# Nanobody design against an ArnR1-like winged helix-turn-helix protein

The target was an ArnR1-like winged helix-turn-helix domain-containing protein from a Desulfurococcaceae archaeon.

Target sequence: MMKRCIHDVVYDILLSITNAGRPLKSRVCLASNLPLDRCERLLKVMEEYGLIYSRIIEGRRVYVLTERGYQYMGIYESLRDIFPLHYKPT

Starting nanobody, numbered sequentially rather than by an antibody scheme: QVQLQESGGGLVQPGGSLRLSCAASGRTGSTVATSWFRQAPGKEREFVAVATRSTDYKFYADSVQGRFTVSRDDAKNTVYLQMNSLKPEDTAVYYCAILFELSPNDYEEYWGQGTQVTVSA

Structure prediction before any mutation:
């Protein structure tokens, strides 16, 4: 199991949503490398803190990044540039 | 209603350049981000680039990093994708997508119809 801190996992989730044309919960959680229950709980917290927004489209939950979500990605990338850690991006 | 119109696609030789435009018209909320996606025949739609409006954040797919640049002309309500050093692998239909915040916690995403880019000798 890869040793990621919470900010690495949040970034990986935001990145998977950014890269997907239709970021379904199942696709996002598969890309997160978390157990489904952990991923779903984290997604709820991320939405509560305004990093992502979700809605139901055709019976499926789809995610989008908010402005705060994109800001989070930018800050994370800046920190990585200043102090490159030995974690793999997803 | 919001309408998105892409333009600027075409046929170009490898190493060439194109500039795609995405113009938004109609009643809009606050723009959060403009994204570019592309879809080659027989492949899934893939992310190309995103630019946010207020934080000036930009992010590019690894396959286009250093070759493509997003920009915005607020006076024309238009977002651009400058594509340089084009490769045959860049051949695809390119779509723009704009995310609007209509009100707090109320987001709506609009997609254009796509514009064809063909890179071949």
């Amino acid at each position: 199991m890869m040793k990621r801190c919470i900010h690495d996992v949040v970034y990986d989730i935001l990145l998977s949503i950014t890269n997907a044309g239709r970021p379904l919960k199942s696709r996002v959680c598969l890309a997160s490398n978390l157990p489904l229950d952990r991923c779903e709980r984290l997604l709820k917290v991320m939405e509560e803190y305004g990093l992502i927004y979700s809605r139901i489209i055709e019976g499926r939950r789809v995610y989008v990044l908010t402005e705060r979500g994109y800001q989070y990605m930018g800050i994370y990338e800046s920190l990585r540039d200043i102090f490159p850690l030995h974690y793999k991006p997803t | 209603q919001v309408q998105l119109q892409e333009s600027g696609g075409g046929l170009v030789q490898p190493g060439g350049s194109l500039r795609l435009s995405c113009a938004a018209s109609g009643r809009t909320g606050s723009t959060v981000a403009t994204s570019w996606f592309r879809q080659a025949p027989g492949k899934e739609r893939e992310f190309v680039a995103v630019a946010t409006r207020s934080t000036d954040y930009k992010f590019y797919a690894d396959s286009v990093q250093g070759r493509f640049t997003v920009s915005r002309d607020d006076a024309k309500n238009t977002v651009y994708l400058q594509m340089n050093s084009l490769k045959p692998e860049d051949t695809a239909v390119y779509y723009c997508a704009i995310l609007f915040e209509l009100s707090p916690n109320d987001y709506e995403e609009y997609w254009g119809q796509g514009t064809q880019v063909t890179v071949s000798a």

None of these binders was made or assayed, and all structures and binding effects are predictions.

## S35N and F59W

The candidate with S35N and F59W ranked far worse than the starting design. In the binder, S35 had made no stable contact, while F59 in CDR2 had rested against target L15. Tryptophan may have been too bulky there, but no reliable binding mode emerged to show this.

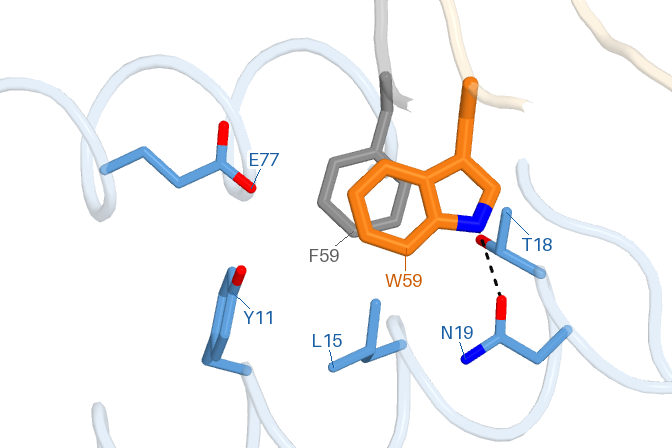
F59W near target L15, T18 and N19, with the old side chain gray, the new one orange and target residues blue. Only one of the repeated predictions is pictured each time, with dashes for its possible hydrogen bonds; a bond that most other predictions lack is treated as absent in the text.

## V32Y, F59W and L99E

Combining V32Y, F59W and L99E was predicted to impair binding severely. Binder V32 had lain against target E67, and binder L99 had grazed target L65. The candidate could not be placed with confidence. The recurrence of F59W cast suspicion on it, although the added ring or charge could also have been responsible.

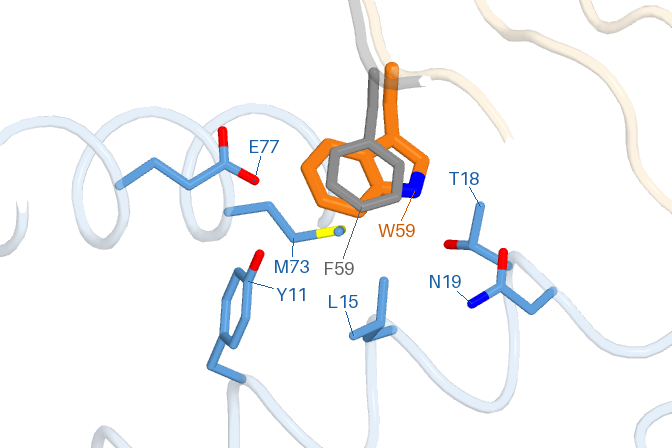
F59W beside target L15, T18 and M73.

## A33V, T34S and T52V

With A33V, T34S and T52V, the design ranked better and became the current lead. Binder position 33 in CDR1 stayed on target Y70, V52 in CDR2 added target E67 to its Y70 contact, and position 34 remained without a stable partner. The valines plausibly gave the tyrosine ring a fuller nonpolar surface, though no change was isolated.

Elsewhere, binder R53 gained a salt bridge to target E67, binder R45 a hydrogen bond to the target G21 backbone, and binder F59 contact with target T18. Binder Y107 lost its backbone hydrogen bond to target R55.

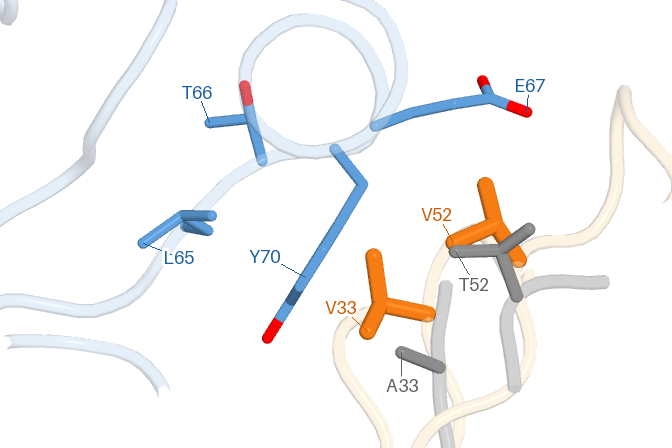
A33V and T52V beside target E67 and Y70.

## S54Y and Y107Q

S54Y with Y107Q was strongly disfavored by the calculation relative to the current lead. Binder S54 had hydrogen-bonded to target E67 through both backbone and side chain, and Y107 in CDR3 had covered target Y53 and T66. No credible complex remained, perhaps because tyrosine crowded the serine's site or glutamine could not replace an aromatic face.

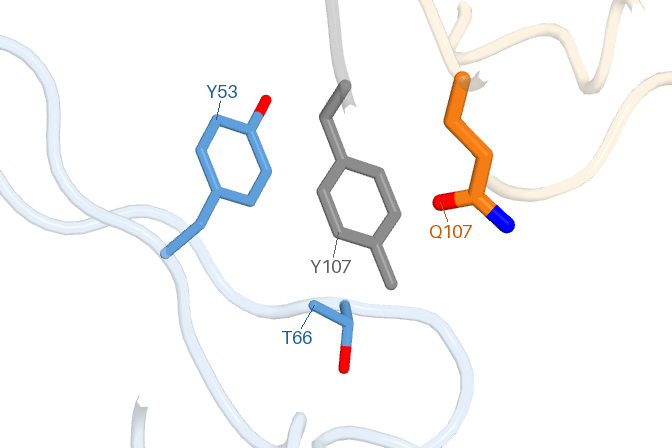
Y107Q beside target Y53 and T66.

## V33N and N105Y

V33N and N105Y gave much lower predicted affinity. Binder V33 had sat against target Y70, whereas binder N105 had only brushed target G50. A polar amide beside the ring was a plausible cause, but the candidate's placement was too uncertain to tell.

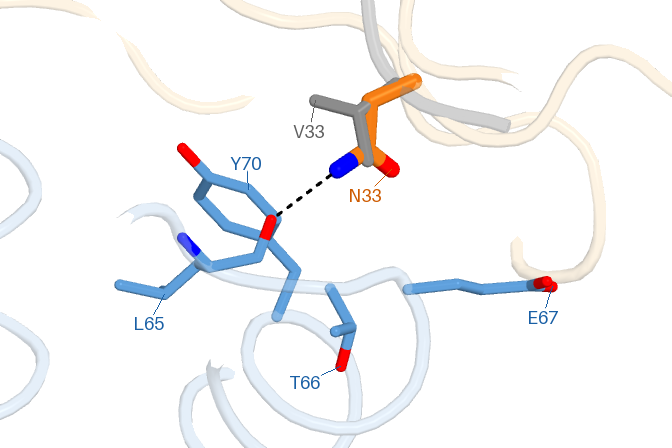
V33N near target E67 and Y70.

## R53H, Y57F and L99V

The candidate carrying R53H, Y57F and L99V ranked far worse. The changes removed the arginine paired with target E67 and the hydroxyl suited to bonding with target E77, and shortened a leucine that had skimmed target V64, L65 and T66. The loss of polar partners may have mattered, although no dependable structure supported that reading.

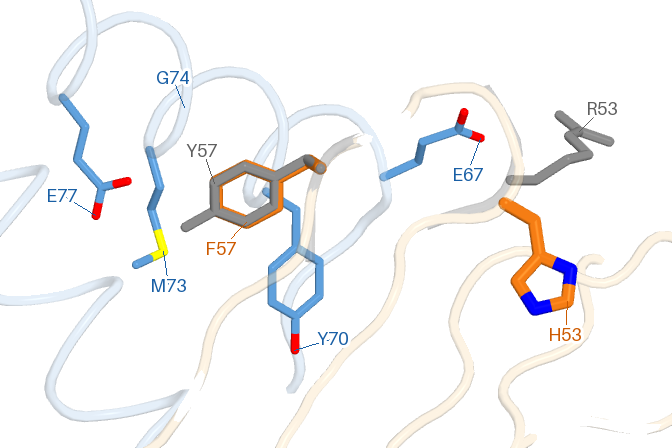
Y57F and R53H with target E67, Y70 and E77.

## K58T and F100V

K58T with F100V was predicted to improve binding, and both changes joined the current lead. Neither binder position held a stable target contact before or after, so the contacts did not explain the gain. An indirect effect on the shape of CDR2 or CDR3 was possible.

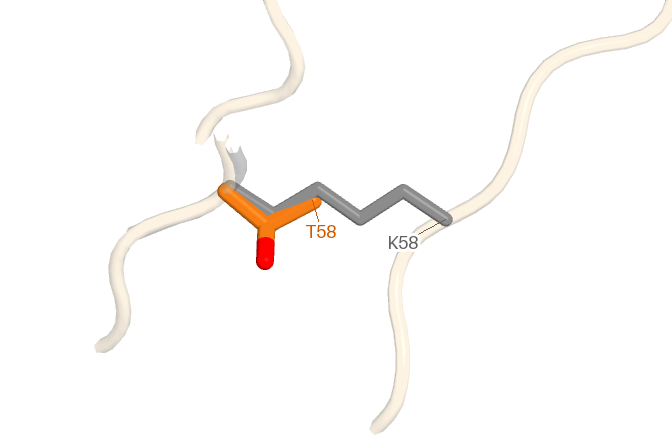
K58T, with no target residue close enough to be drawn.

## V33I and Y107F

V33I and Y107F ranked worse than the new lead. Binder I33 reached target T66 and E67 as well as Y70, and binder F107 stayed on target Y53 and T66. However, binder R53 lost its salt bridge to target E67, and binder F37 left target G21. The larger isoleucine may have nudged the interface out of register despite touching more of it.

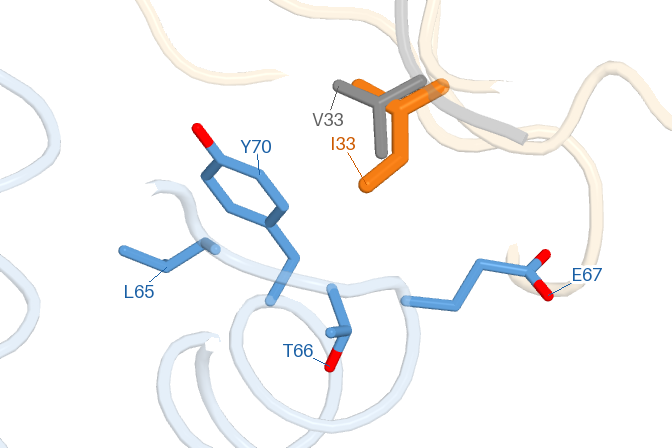
V33I beside target T66, E67 and Y70.

## V50L and E109L

The pairing of V50L and E109L was heavily disfavored by the calculation. The nanobody adopted a different pose: position 50 moved from target Y70 to Y49, and position 109 from the fringe of target R55 and V64 onto E48 and Y49. Either extra bulk beside Y70 or a new hydrophobic patch on CDR3 could have driven the shift.

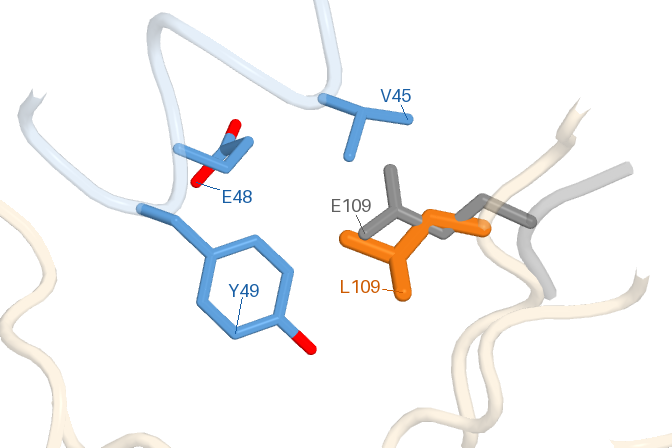
E109L near target V45, E48 and Y49, with the old binder laid onto the new pose.

## V33A and E108Y

V33A with E108Y lowered predicted affinity sharply. Binder E108 had formed a salt bridge with target R55, which the neutral tyrosine scarcely reached. Binder A33 still met target Y70, but framework residues F37 and R45 parted from target G21, and binder V52 from target E67. Both the lost charge and the smaller side chain at 33 could have contributed.

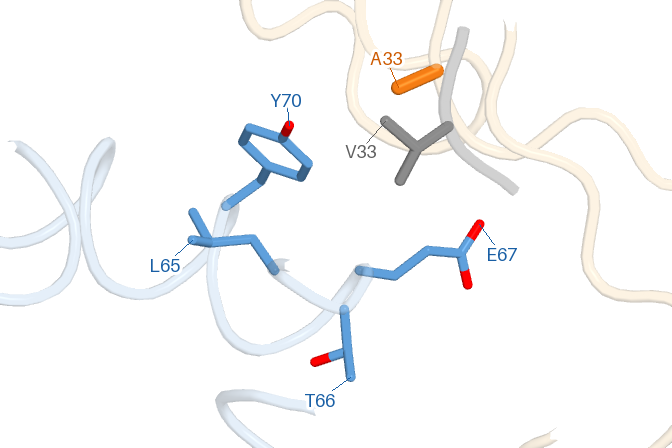
V33A beside target E67 and Y70.

## L99P and E108T

Together, L99P and E108T ranked far worse. Binder position 99 switched from target V64 to Y53, and T108 could not maintain the salt bridge to target R55. Binder E109 gained packing and a hydrogen bond with target Y53, but the framework again left target G21, and binder V52 left target E67. Proline may have reshaped CDR3, compounding the missing charge.

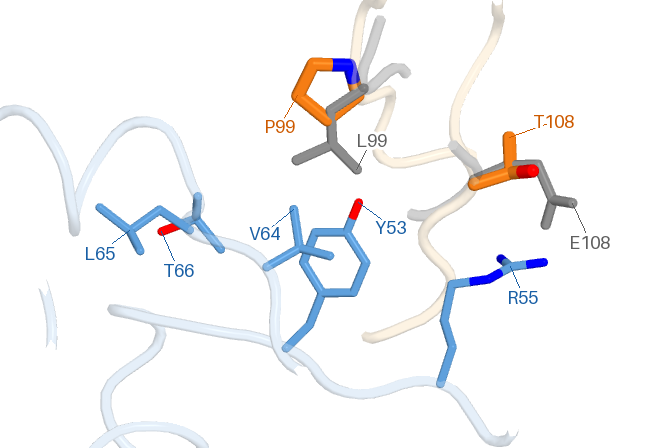
L99P and E108T near target Y53, R55 and V64.

## N105K and Y107F

N105K and Y107F left predicted affinity about the same, and the current lead was retained. Binder position 105 stayed peripheral, while F107 kept its place on target Y53 and T66 and added a backbone hydrogen bond to Y53. The hydroxyl at 107 therefore seemed dispensable, pointing to V33I as the likelier liability in the earlier pairing.

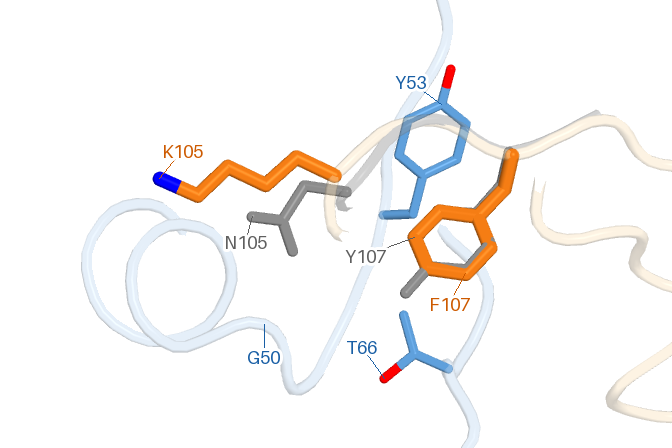
Y107F and N105K with target G50, Y53 and T66.

## V52N, Y57L and E109Q

V52N, Y57L and E109Q were predicted to impair binding greatly. Binder V52 had contacted target E67 and Y70, and binder Y57 had stretched across target Y70, M73, G74 and E77, whereas binder E109 had been marginal. No convincing arrangement was found, possibly because CDR2 had lost much of its hold on that helix.

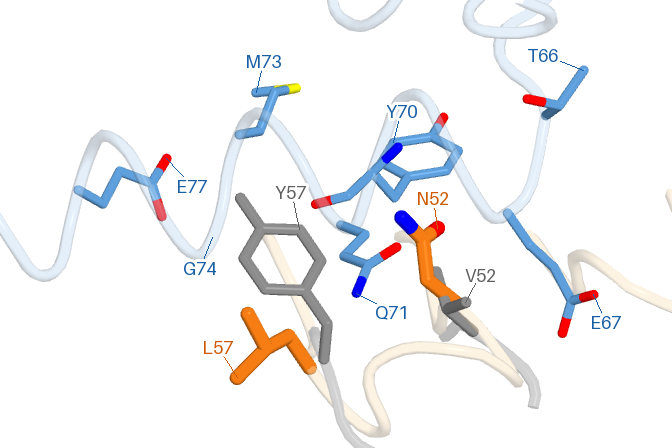
Y57L and V52N near target E67, Y70 and E77, with the candidate laid onto the earlier design's pose.

## V52L and F59Y

V52L with F59Y was disfavored by the calculation. Binder L52 kept target E67 and Y70, and binder Y59 kept target L15, T18 and M73. Although binder S54 gained a hydrogen bond to target Q71, framework residues F37 and R45 lost target G21, and framework F47 lost target N19. The larger side chains may have levered the framework away.

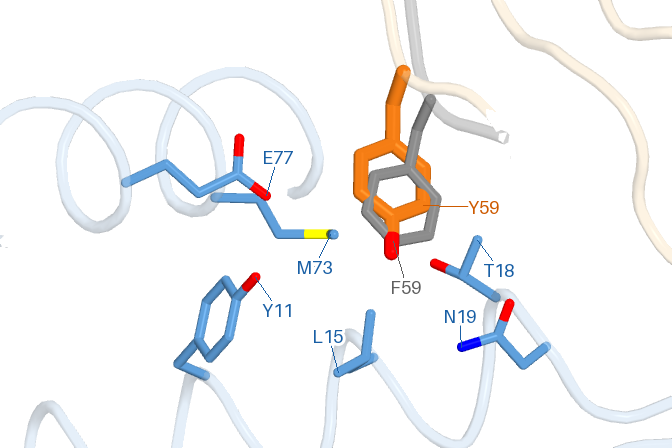
F59Y beside target L15, T18 and M73.

## V33A and E108D

The candidate with V33A and E108D ranked far worse. Aspartate preserved the charge but not the salt bridge to target R55, suggesting that glutamate's length mattered. Binder A33 remained on target Y70, while the binder's R53 salt bridge and S54 backbone hydrogen bond to target E67 disappeared. The two changes' effects could not be separated.

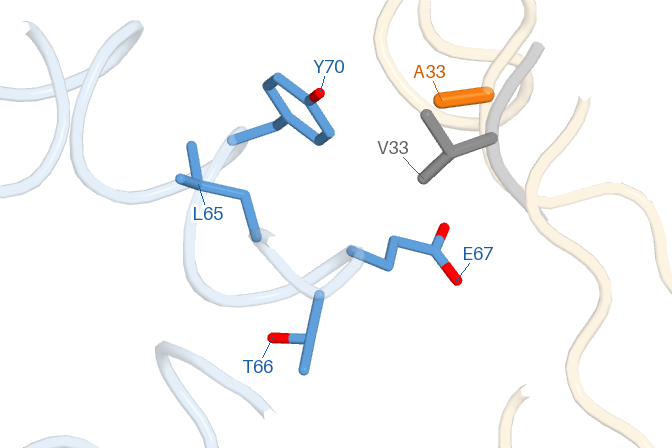
V33A near target T66, E67 and Y70.

## Y57I and Y107W

With Y57I and Y107W, predicted affinity was lower. Binder W107 still covered target Y53 and T66, but I57 touched only target Q71, giving up tyrosine's broad helix contact and its hydrogen bond to target E77. Binder F59 left target L15 and T18 and picked up Y70, and binder R53 lost its salt bridge, although binder R45 gained a backbone hydrogen bond with target G21. These contacts made Y57I the likelier cause.

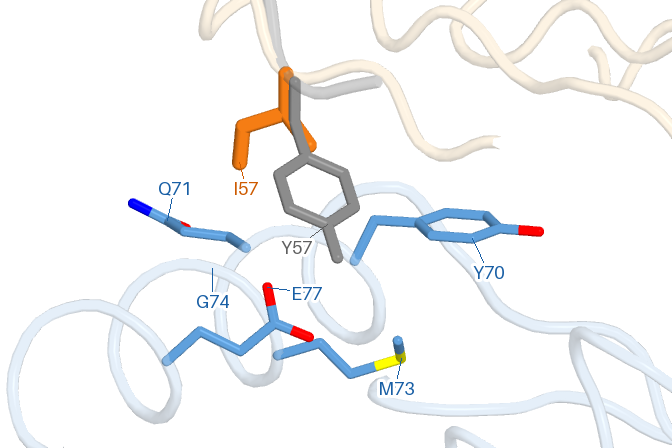
Y57I beside target Y70, Q71 and E77.

## L99F and Y107E

L99F with Y107E was strongly disfavored by the calculation. Binder L99 had rested on target V64, and binder Y107 on target Y53 and T66. The candidate had no trustworthy placement, as with Y107Q, which suggested a need for a ring at 107, though bulk at 99 could also have hurt.

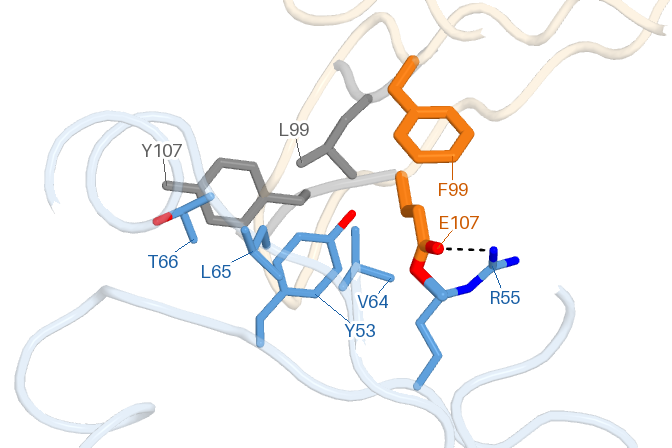
Y107E and L99F near target Y53, V64 and T66.

## The final design

The best design carried A33V, T34S, T52V, K58T and F100V. It ranked far better than the start, and its interface was predicted with moderate confidence.

Final sequence: QVQLQESGGGLVQPGGSLRLSCAASGRTGSTVVSSWFRQAPGKEREFVAVAVRSTDYTFYADSVQGRFTVSRDDAKNTVYLQMNSLKPEDTAVYYCAILVELSPNDYEEYWGQGTQVTVSA

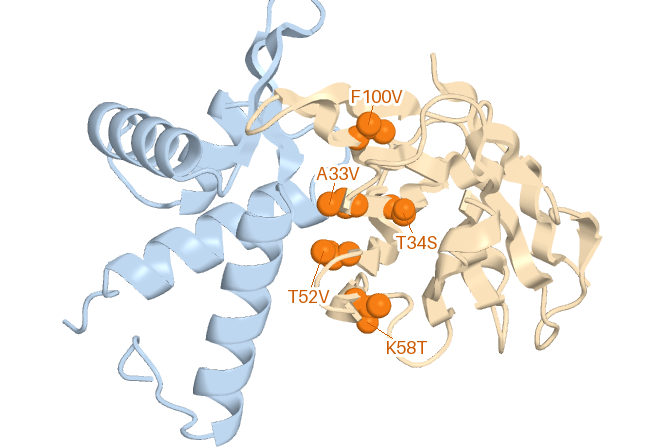
The final complex, with the target pale blue, the binder pale orange and side chains that differ from the start as orange spheres.

## What the predictions favored

Because changes always came in groups, these preferences remain inferences. Around target Y70, the predictions favored compact nonpolar side chains, with valine at binder positions 33, 50 and 52. Polar contacts flanked that patch: binder R53 and S54 engaged target E67, and binder Y57 lay along the helix and bonded to target E77. Phenylalanine at binder position 59 suited target L15, T18 and M73.

In CDR3, the calculation favored leucine at 99 against target V64, an aromatic ring at 107 against target Y53 and T66, and glutamate at 108 to reach target R55. The framework also took part, with F37 and R45 at target G21, F47 at target T18 and N19, and E44 paired with target R27.

The predictions argued against larger side chains at binder positions 33, 50, 52 and 59, polar amides beside target Y70, removing the ring at 57 or 107, and shortening or neutralizing E108. Even conservative changes that kept their own contacts ranked worse when the framework lost its hold on target G21.